The target was an HTH merR-type domain-containing protein.

Target sequence: MRIGELSEQSGVSVRMLRYYEEQGLLTPRRTAAGYRDYDQREVLTLERIQLLSSAGMTLSTILQFLPCIRGERPIFEPCDELRVLLHSQLKEVDEKAARLAKNRAVLSGFIQEIEAADNV

Starting minibinder sequence: RSPFDEFVARLIREFDEMFGGMPEFLAFMNSLDDDSPEVRRRLAEYLERFAEEPNGREFGRRQLEFLRRHLQ

All structures and changes in binding described here were predicted, not measured.

The G21N/H70Y variant was predicted to bind the target more loosely than the starting design, which served as the parent sequence. Binder G21 lay in a loop that grazed target G56 and T58, while binder H70, in helix 4, had no lasting contact. The variant could not be placed reliably on the target. The loop may have needed glycine's flexibility, but the two substitutions were not separated.

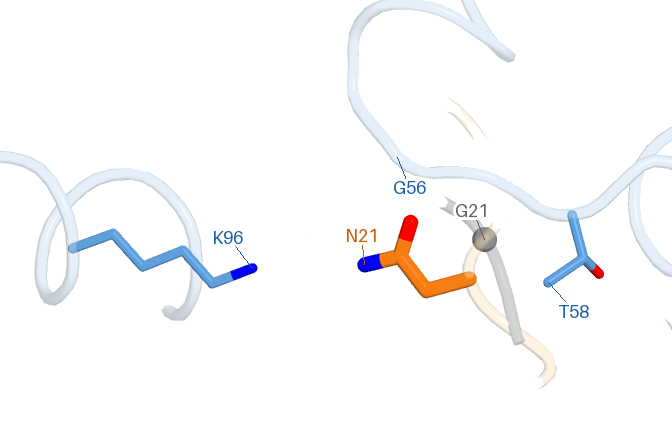
G21N beside target G56, T58 and K96, with the old side chain in gray, the new one in orange and target residues in blue. Each close-up shows one of several predicted models, with close polar atoms joined by dashes; the text follows the consensus of the predictions, so the two can differ.

The D16H/M29V change seemed to hurt predicted binding badly. Binder D16, in helix 1, had rested against target T58, and binder M29, in helix 2, had brushed target M16. No trustworthy arrangement of the complex emerged afterwards. Histidine replaced a small acid with a ring, and β-branched valine suits a helix less well than methionine, so either could have been responsible.

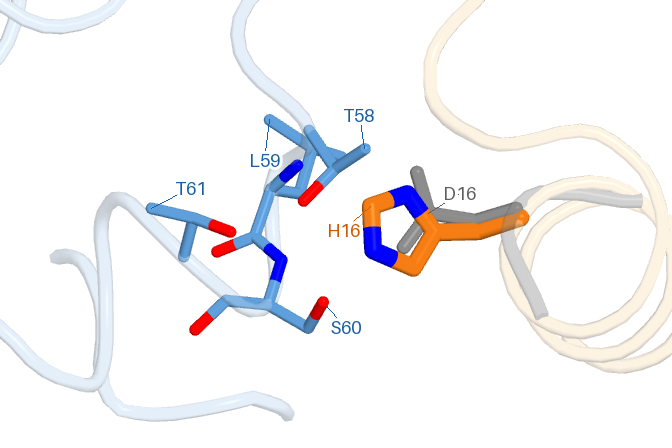
D16H near target T58, L59, S60 and T61, with the variant overlaid on the earlier design's pose.

When L64A was introduced, the modelled complex was weaker. Binder L64 belonged to helix 4 and did not consistently touch the target, yet the binder's placement became uncertain without it. The contacts did not explain this, although trimming a leucine to a methyl group may have loosened the packing between the binder's own helices.

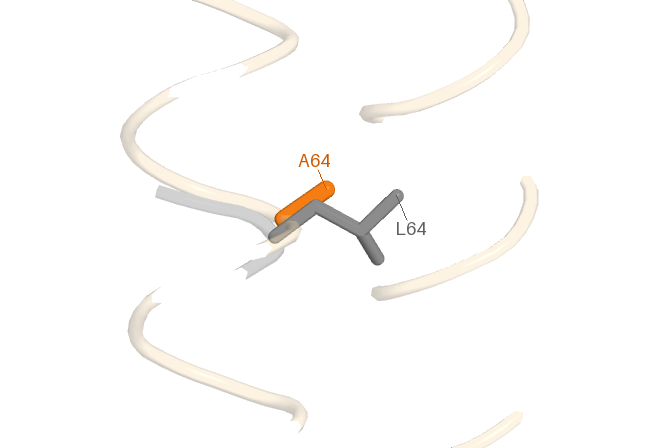
L64A, with no target residue close enough to be drawn.

With D5Y/I12F, the binder was predicted to hold the target far more loosely. In helix 1, binder D5 had formed a salt bridge with target R15, and binder I12 had nestled against target M16 and Y19. The variant had no well-defined binding mode. Tyrosine removed the charge facing the arginine, and phenylalanine may have been too bulky for the isoleucine's space, but neither was tested alone.

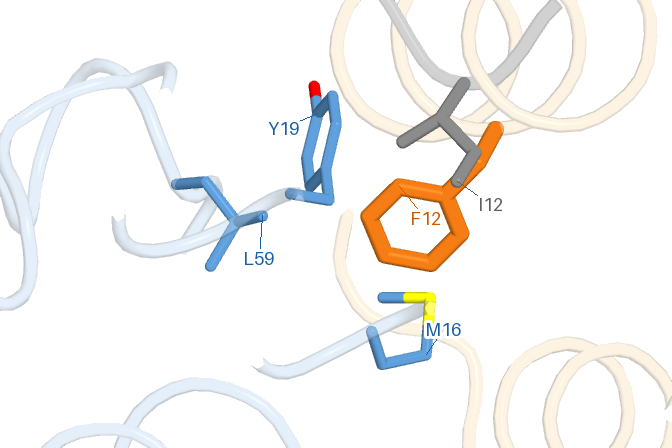
I12F with target M16, Y19 and L59.

The D16E/M18R change appeared to help predicted binding greatly. Both positions lay in helix 1. Where binder D16 had leaned only on target T58, E16 lay against target T58 and L59 and hydrogen-bonded to the L59 backbone, plausibly because the extra methylene gave its carboxylate more reach. Binder N30 also gained a hydrogen bond from its backbone to target S13. Binder position 18 made no persistent contact as methionine or arginine. Both substitutions were carried into the parent sequence.

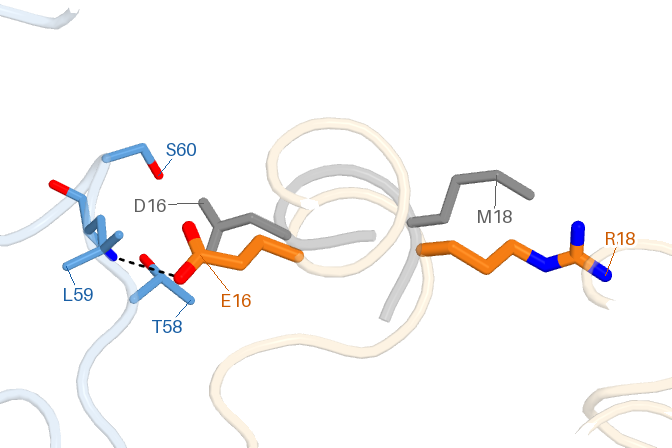
D16E/M18R with target T58, L59 and S60.

Introducing N30D made the computed complex much weaker. Binder N30, in helix 2, had sat against target V12 and M16 and hydrogen-bonded with target S13 and the backbone of target G11. Aspartate kept most of this but lost the bond to G11. An asparagine amide can donate a hydrogen bond to a backbone carbonyl, whereas a charged carboxylate cannot and is costly to bury, which probably accounted for the loss.

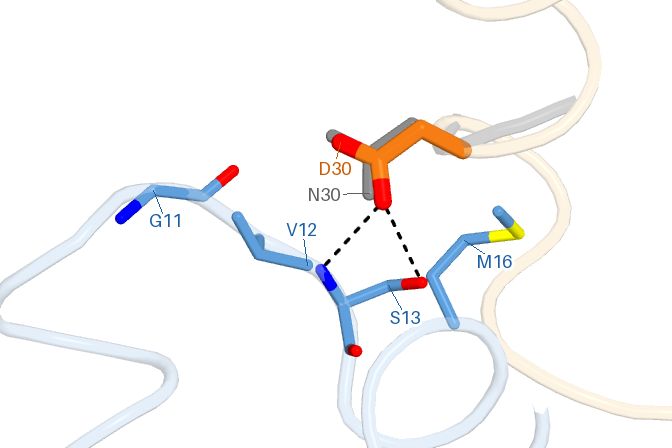
N30D among target G11, V12, S13 and M16.

The I12Q/D35Q variant was expected to bind far more loosely than the parent sequence. Binder I12 had covered target M16 and Y19, while binder D35, in a loop, had only skimmed target R15. The new complex was too uncertain for its contacts to be read. A polar amide would likely suit the methionine and tyrosine surface poorly, though losing an acid near the arginine may also have mattered.

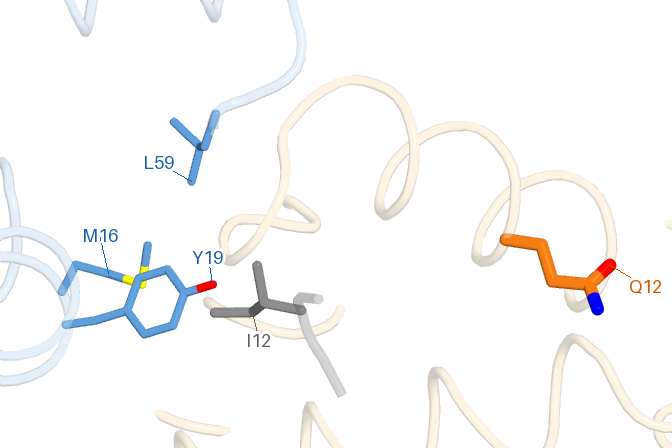
I12Q near target M16, Y19 and L59, with the variant superimposed on the earlier design's pose.

The M29L/D33W change seemed very harmful to modelled binding. Binder M29 had made glancing contact with target M16, as had binder loop residue D33 with target S13 and R15. The variant found no convincing position on the target. Tryptophan put a large neutral ring where an acid had adjoined a basic patch, and leucine altered the side-chain shape in helix 2. Either might have disturbed the fit.

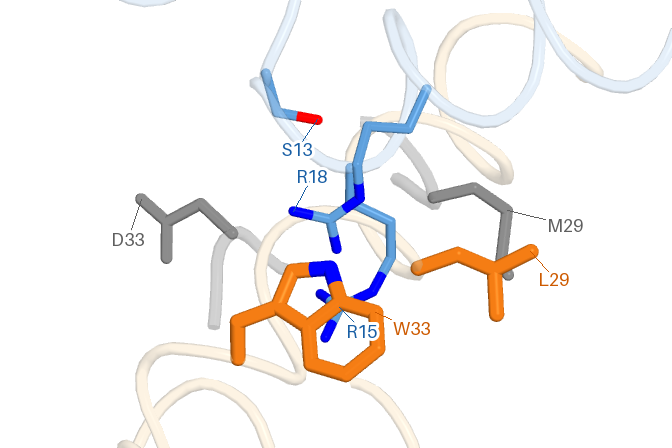
M29L/D33W with target S13, R15 and R18, the variant being laid over the earlier design's pose.

When A44L was introduced, the predicted complex was far weaker. Binder A44, in helix 3, had no regular contact with the target, and the variant's docking was unreliable, so the interface offered no explanation. One possibility was that leucine crowded the binder's own fold and displaced the helices that met the target.

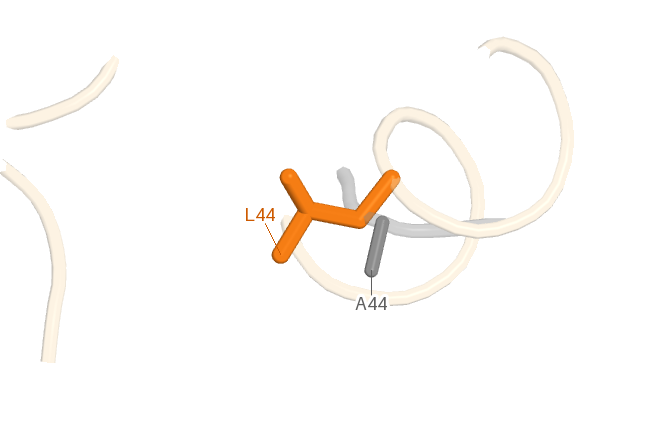
A44L overlaid on the earlier design's pose, with no target residue near enough to draw.

With P23K, the binder was computed to bind much more loosely. Binder P23, at the start of helix 2, had fitted against target S54 and G56, and with lysine there the complex was poorly defined. A compact proline ring suits both the first turn of a helix and a close approach to small residues. A long, charged side chain probably served less well in those roles.

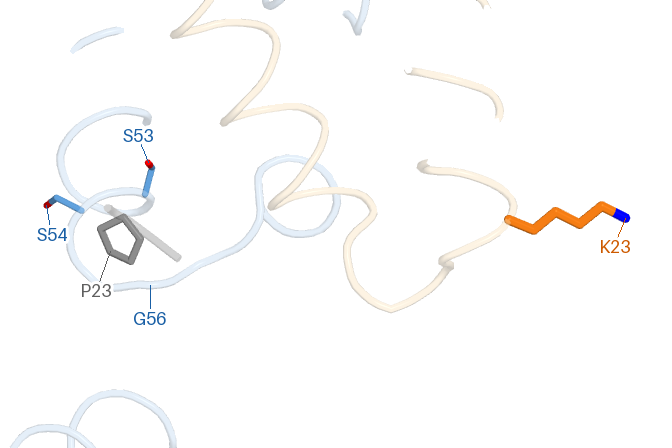
P23K near target S53, S54 and G56, with the variant placed on the earlier design's pose.

The E16D reversion appeared to hurt predicted binding severely. Binder D16 kept the glutamate's contacts with target T58 and L59 and even added hydrogen bonds to target S60, but binder P23 lost touch with target G56. The shorter acid may have made its bonds at the expense of the fit nearby. Because M18R was still present, this variant pointed to glutamate as necessary for the earlier gain, and showed that extra hydrogen bonds need not improve a design.

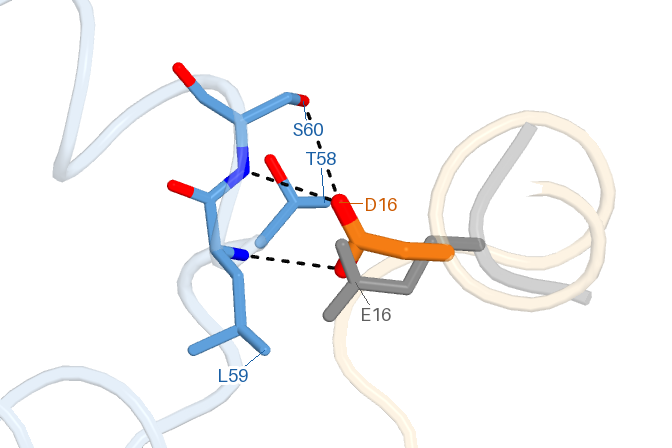
E16D with target T58, L59 and S60.

Introducing L26R left the modelled complex much weaker. Binder L26, in helix 2, had made a hydrophobic contact with target L59, and the arginine variant could not be positioned with confidence. A charged group pressed against a leucine would give up water without gaining a partner, which was the likely difficulty.

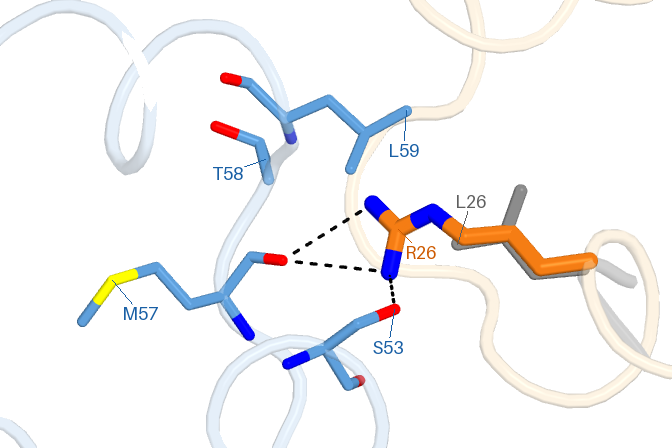
L26R beside target S53, M57, T58 and L59.

The A9K variant was predicted to bind more loosely. Binder A9, in helix 1, had touched target Y19. Lysine kept that contact and also reached target E22 to form a salt bridge, so the contacts alone did not account for the result. Exposed salt bridges often contribute little, and this one may not have repaid the cost of ordering a flexible side chain.

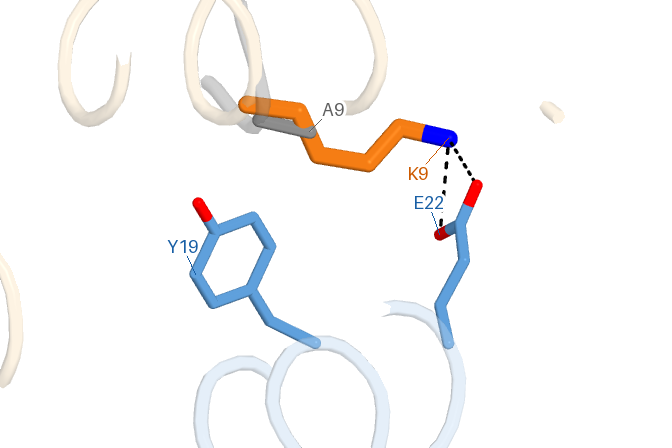
A9K with target Y19 and E22.

The V39A/E65A change seemed to hurt computed binding. Neither binder position, 39 in helix 3 or 65 in helix 4, engaged the target steadily before or after. Elsewhere, binder V8 lost its contact with target R15, and binder D34 lost its backbone hydrogen bond to that arginine while gaining a salt bridge with target R18. This suggested an indirect shift that weakened the hold around target R15.

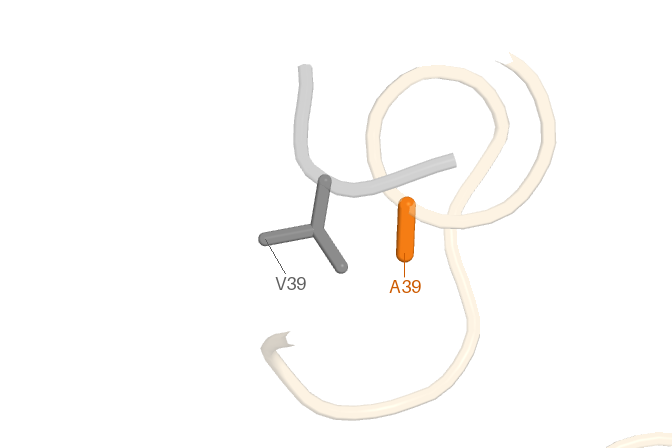
V39A from the V39A/E65A variant, with no target residue within drawing range.

When V8W was introduced, the predicted complex was tighter. Binder V8, in helix 1, had reached only target R15, whereas W8 spread across target R15, M16 and Y19. The broad indole ring pairs well with arginine, methionine and aromatic side chains, and the added coverage apparently outweighed the loss of contact between binder N30 and target M16. V8W joined D16E/M18R in the parent sequence.

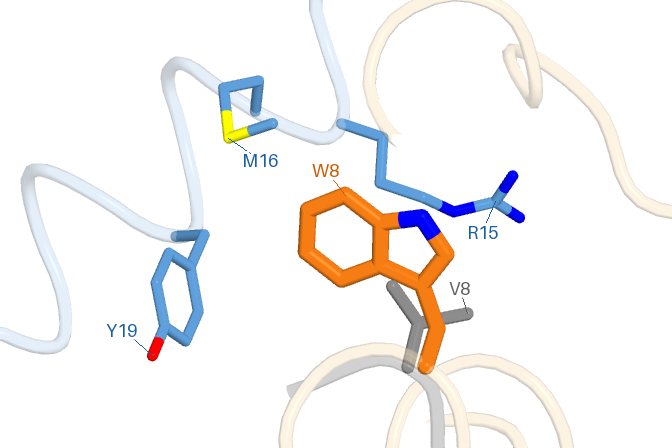
V8W with target R15, M16 and Y19.

With V39A alone, the binder was expected to bind about as well as the parent sequence. Neither valine nor alanine at this helix 3 position made sustained contact with the target. The earlier loss with V39A/E65A may therefore have come from E65A or from the combination, although the parent sequence had since acquired W8. V39A was not kept.

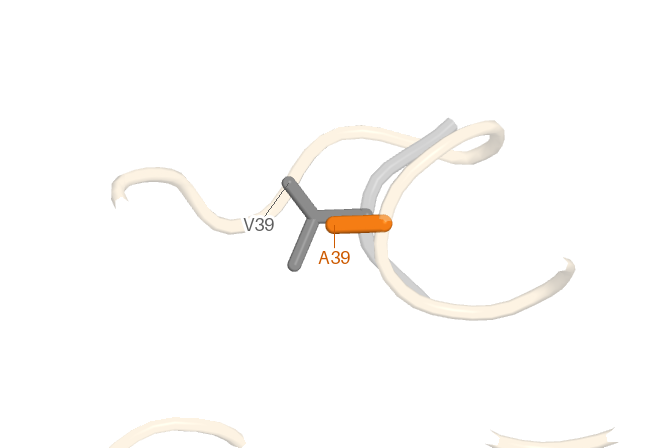
V39A, with no target residue close enough to appear.

The E16F/M29L change appeared to do great harm to predicted binding. Binder E16 had lain along target T58 and L59, and binder M29 had lightly touched target M16. The variant gave no dependable model of the complex. A phenyl ring could not replace the glutamate's hydrogen bond to the target L59 backbone, but M29L had also featured in another heavy loss and could not be ruled out.

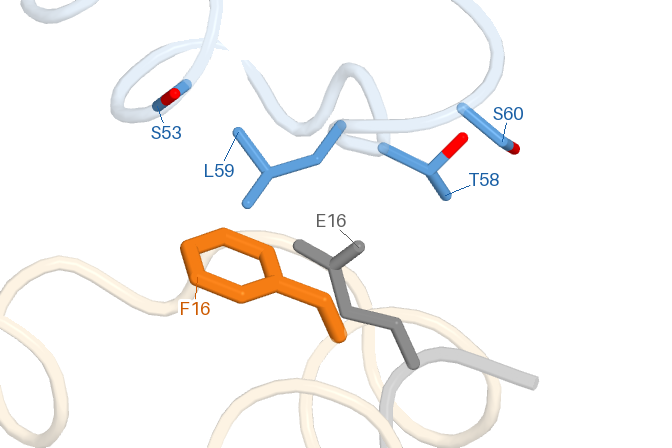
E16F near target S53, T58, L59 and S60.

When E53T was introduced, the modelled complex was essentially no different in strength. Binder position 53 sat in a loop and formed no stable contact with the target as either residue, which was consistent with its charge being dispensable. The parent sequence was left unchanged.

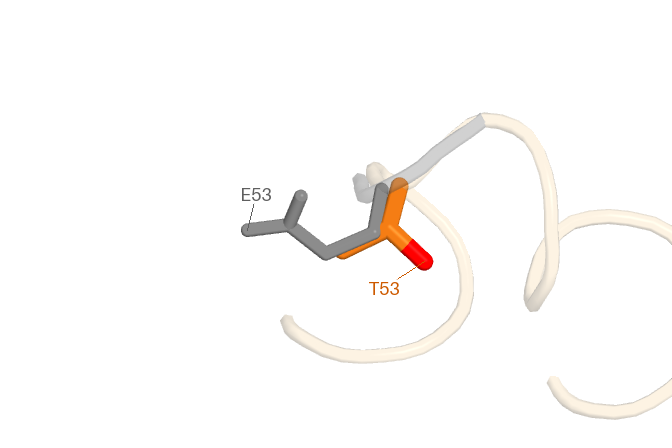
E53T, with no target residue near enough to be shown.

The best design overall carried V8W/D16E/M18R and was predicted to bind far better than the starting design, with a confidently modelled interface.

Final sequence: RSPFDEFWARLIREFEERFGGMPEFLAFMNSLDDDSPEVRRRLAEYLERFAEEPNGREFGRRQLEFLRRHLQ

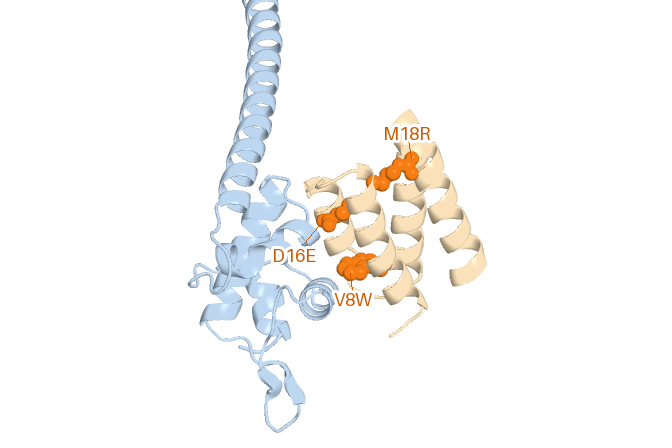
The whole final complex, with the target in pale blue, the binder in pale orange and the V8W/D16E/M18R side chains as orange spheres.

The predictions favored a binder that covered target R15, M16 and Y19 with a largely nonpolar face of helix 1, made of binder F4, W8, A9 and I12. A large aromatic did better than valine at position 8, and alanine did better than lysine at position 9. Isoleucine looked worth keeping at position 12, though it was only replaced alongside other substitutions. Target R15 was further held by salt bridges from binder D5 and D35 and by the backbone of binder L32 and D34, while binder R1 paired with target E22.

Along the target stretch from S54 to L59, the models preferred compact proline at binder position 23, hydrophobic leucine at 26 and glutamate over aspartate at 16. At the target loop from G11 to S13, they preferred asparagine at binder position 30, probably for its ability to donate a hydrogen bond.

The predictions argued against lysine or arginine at the nonpolar contacts where they were tried, an acid at binder position 30, and judging a substitution by added polar contacts alone. They also favored leaving binder A44 and L64 in place, since changing side-chain size there weakened computed binding even away from the interface.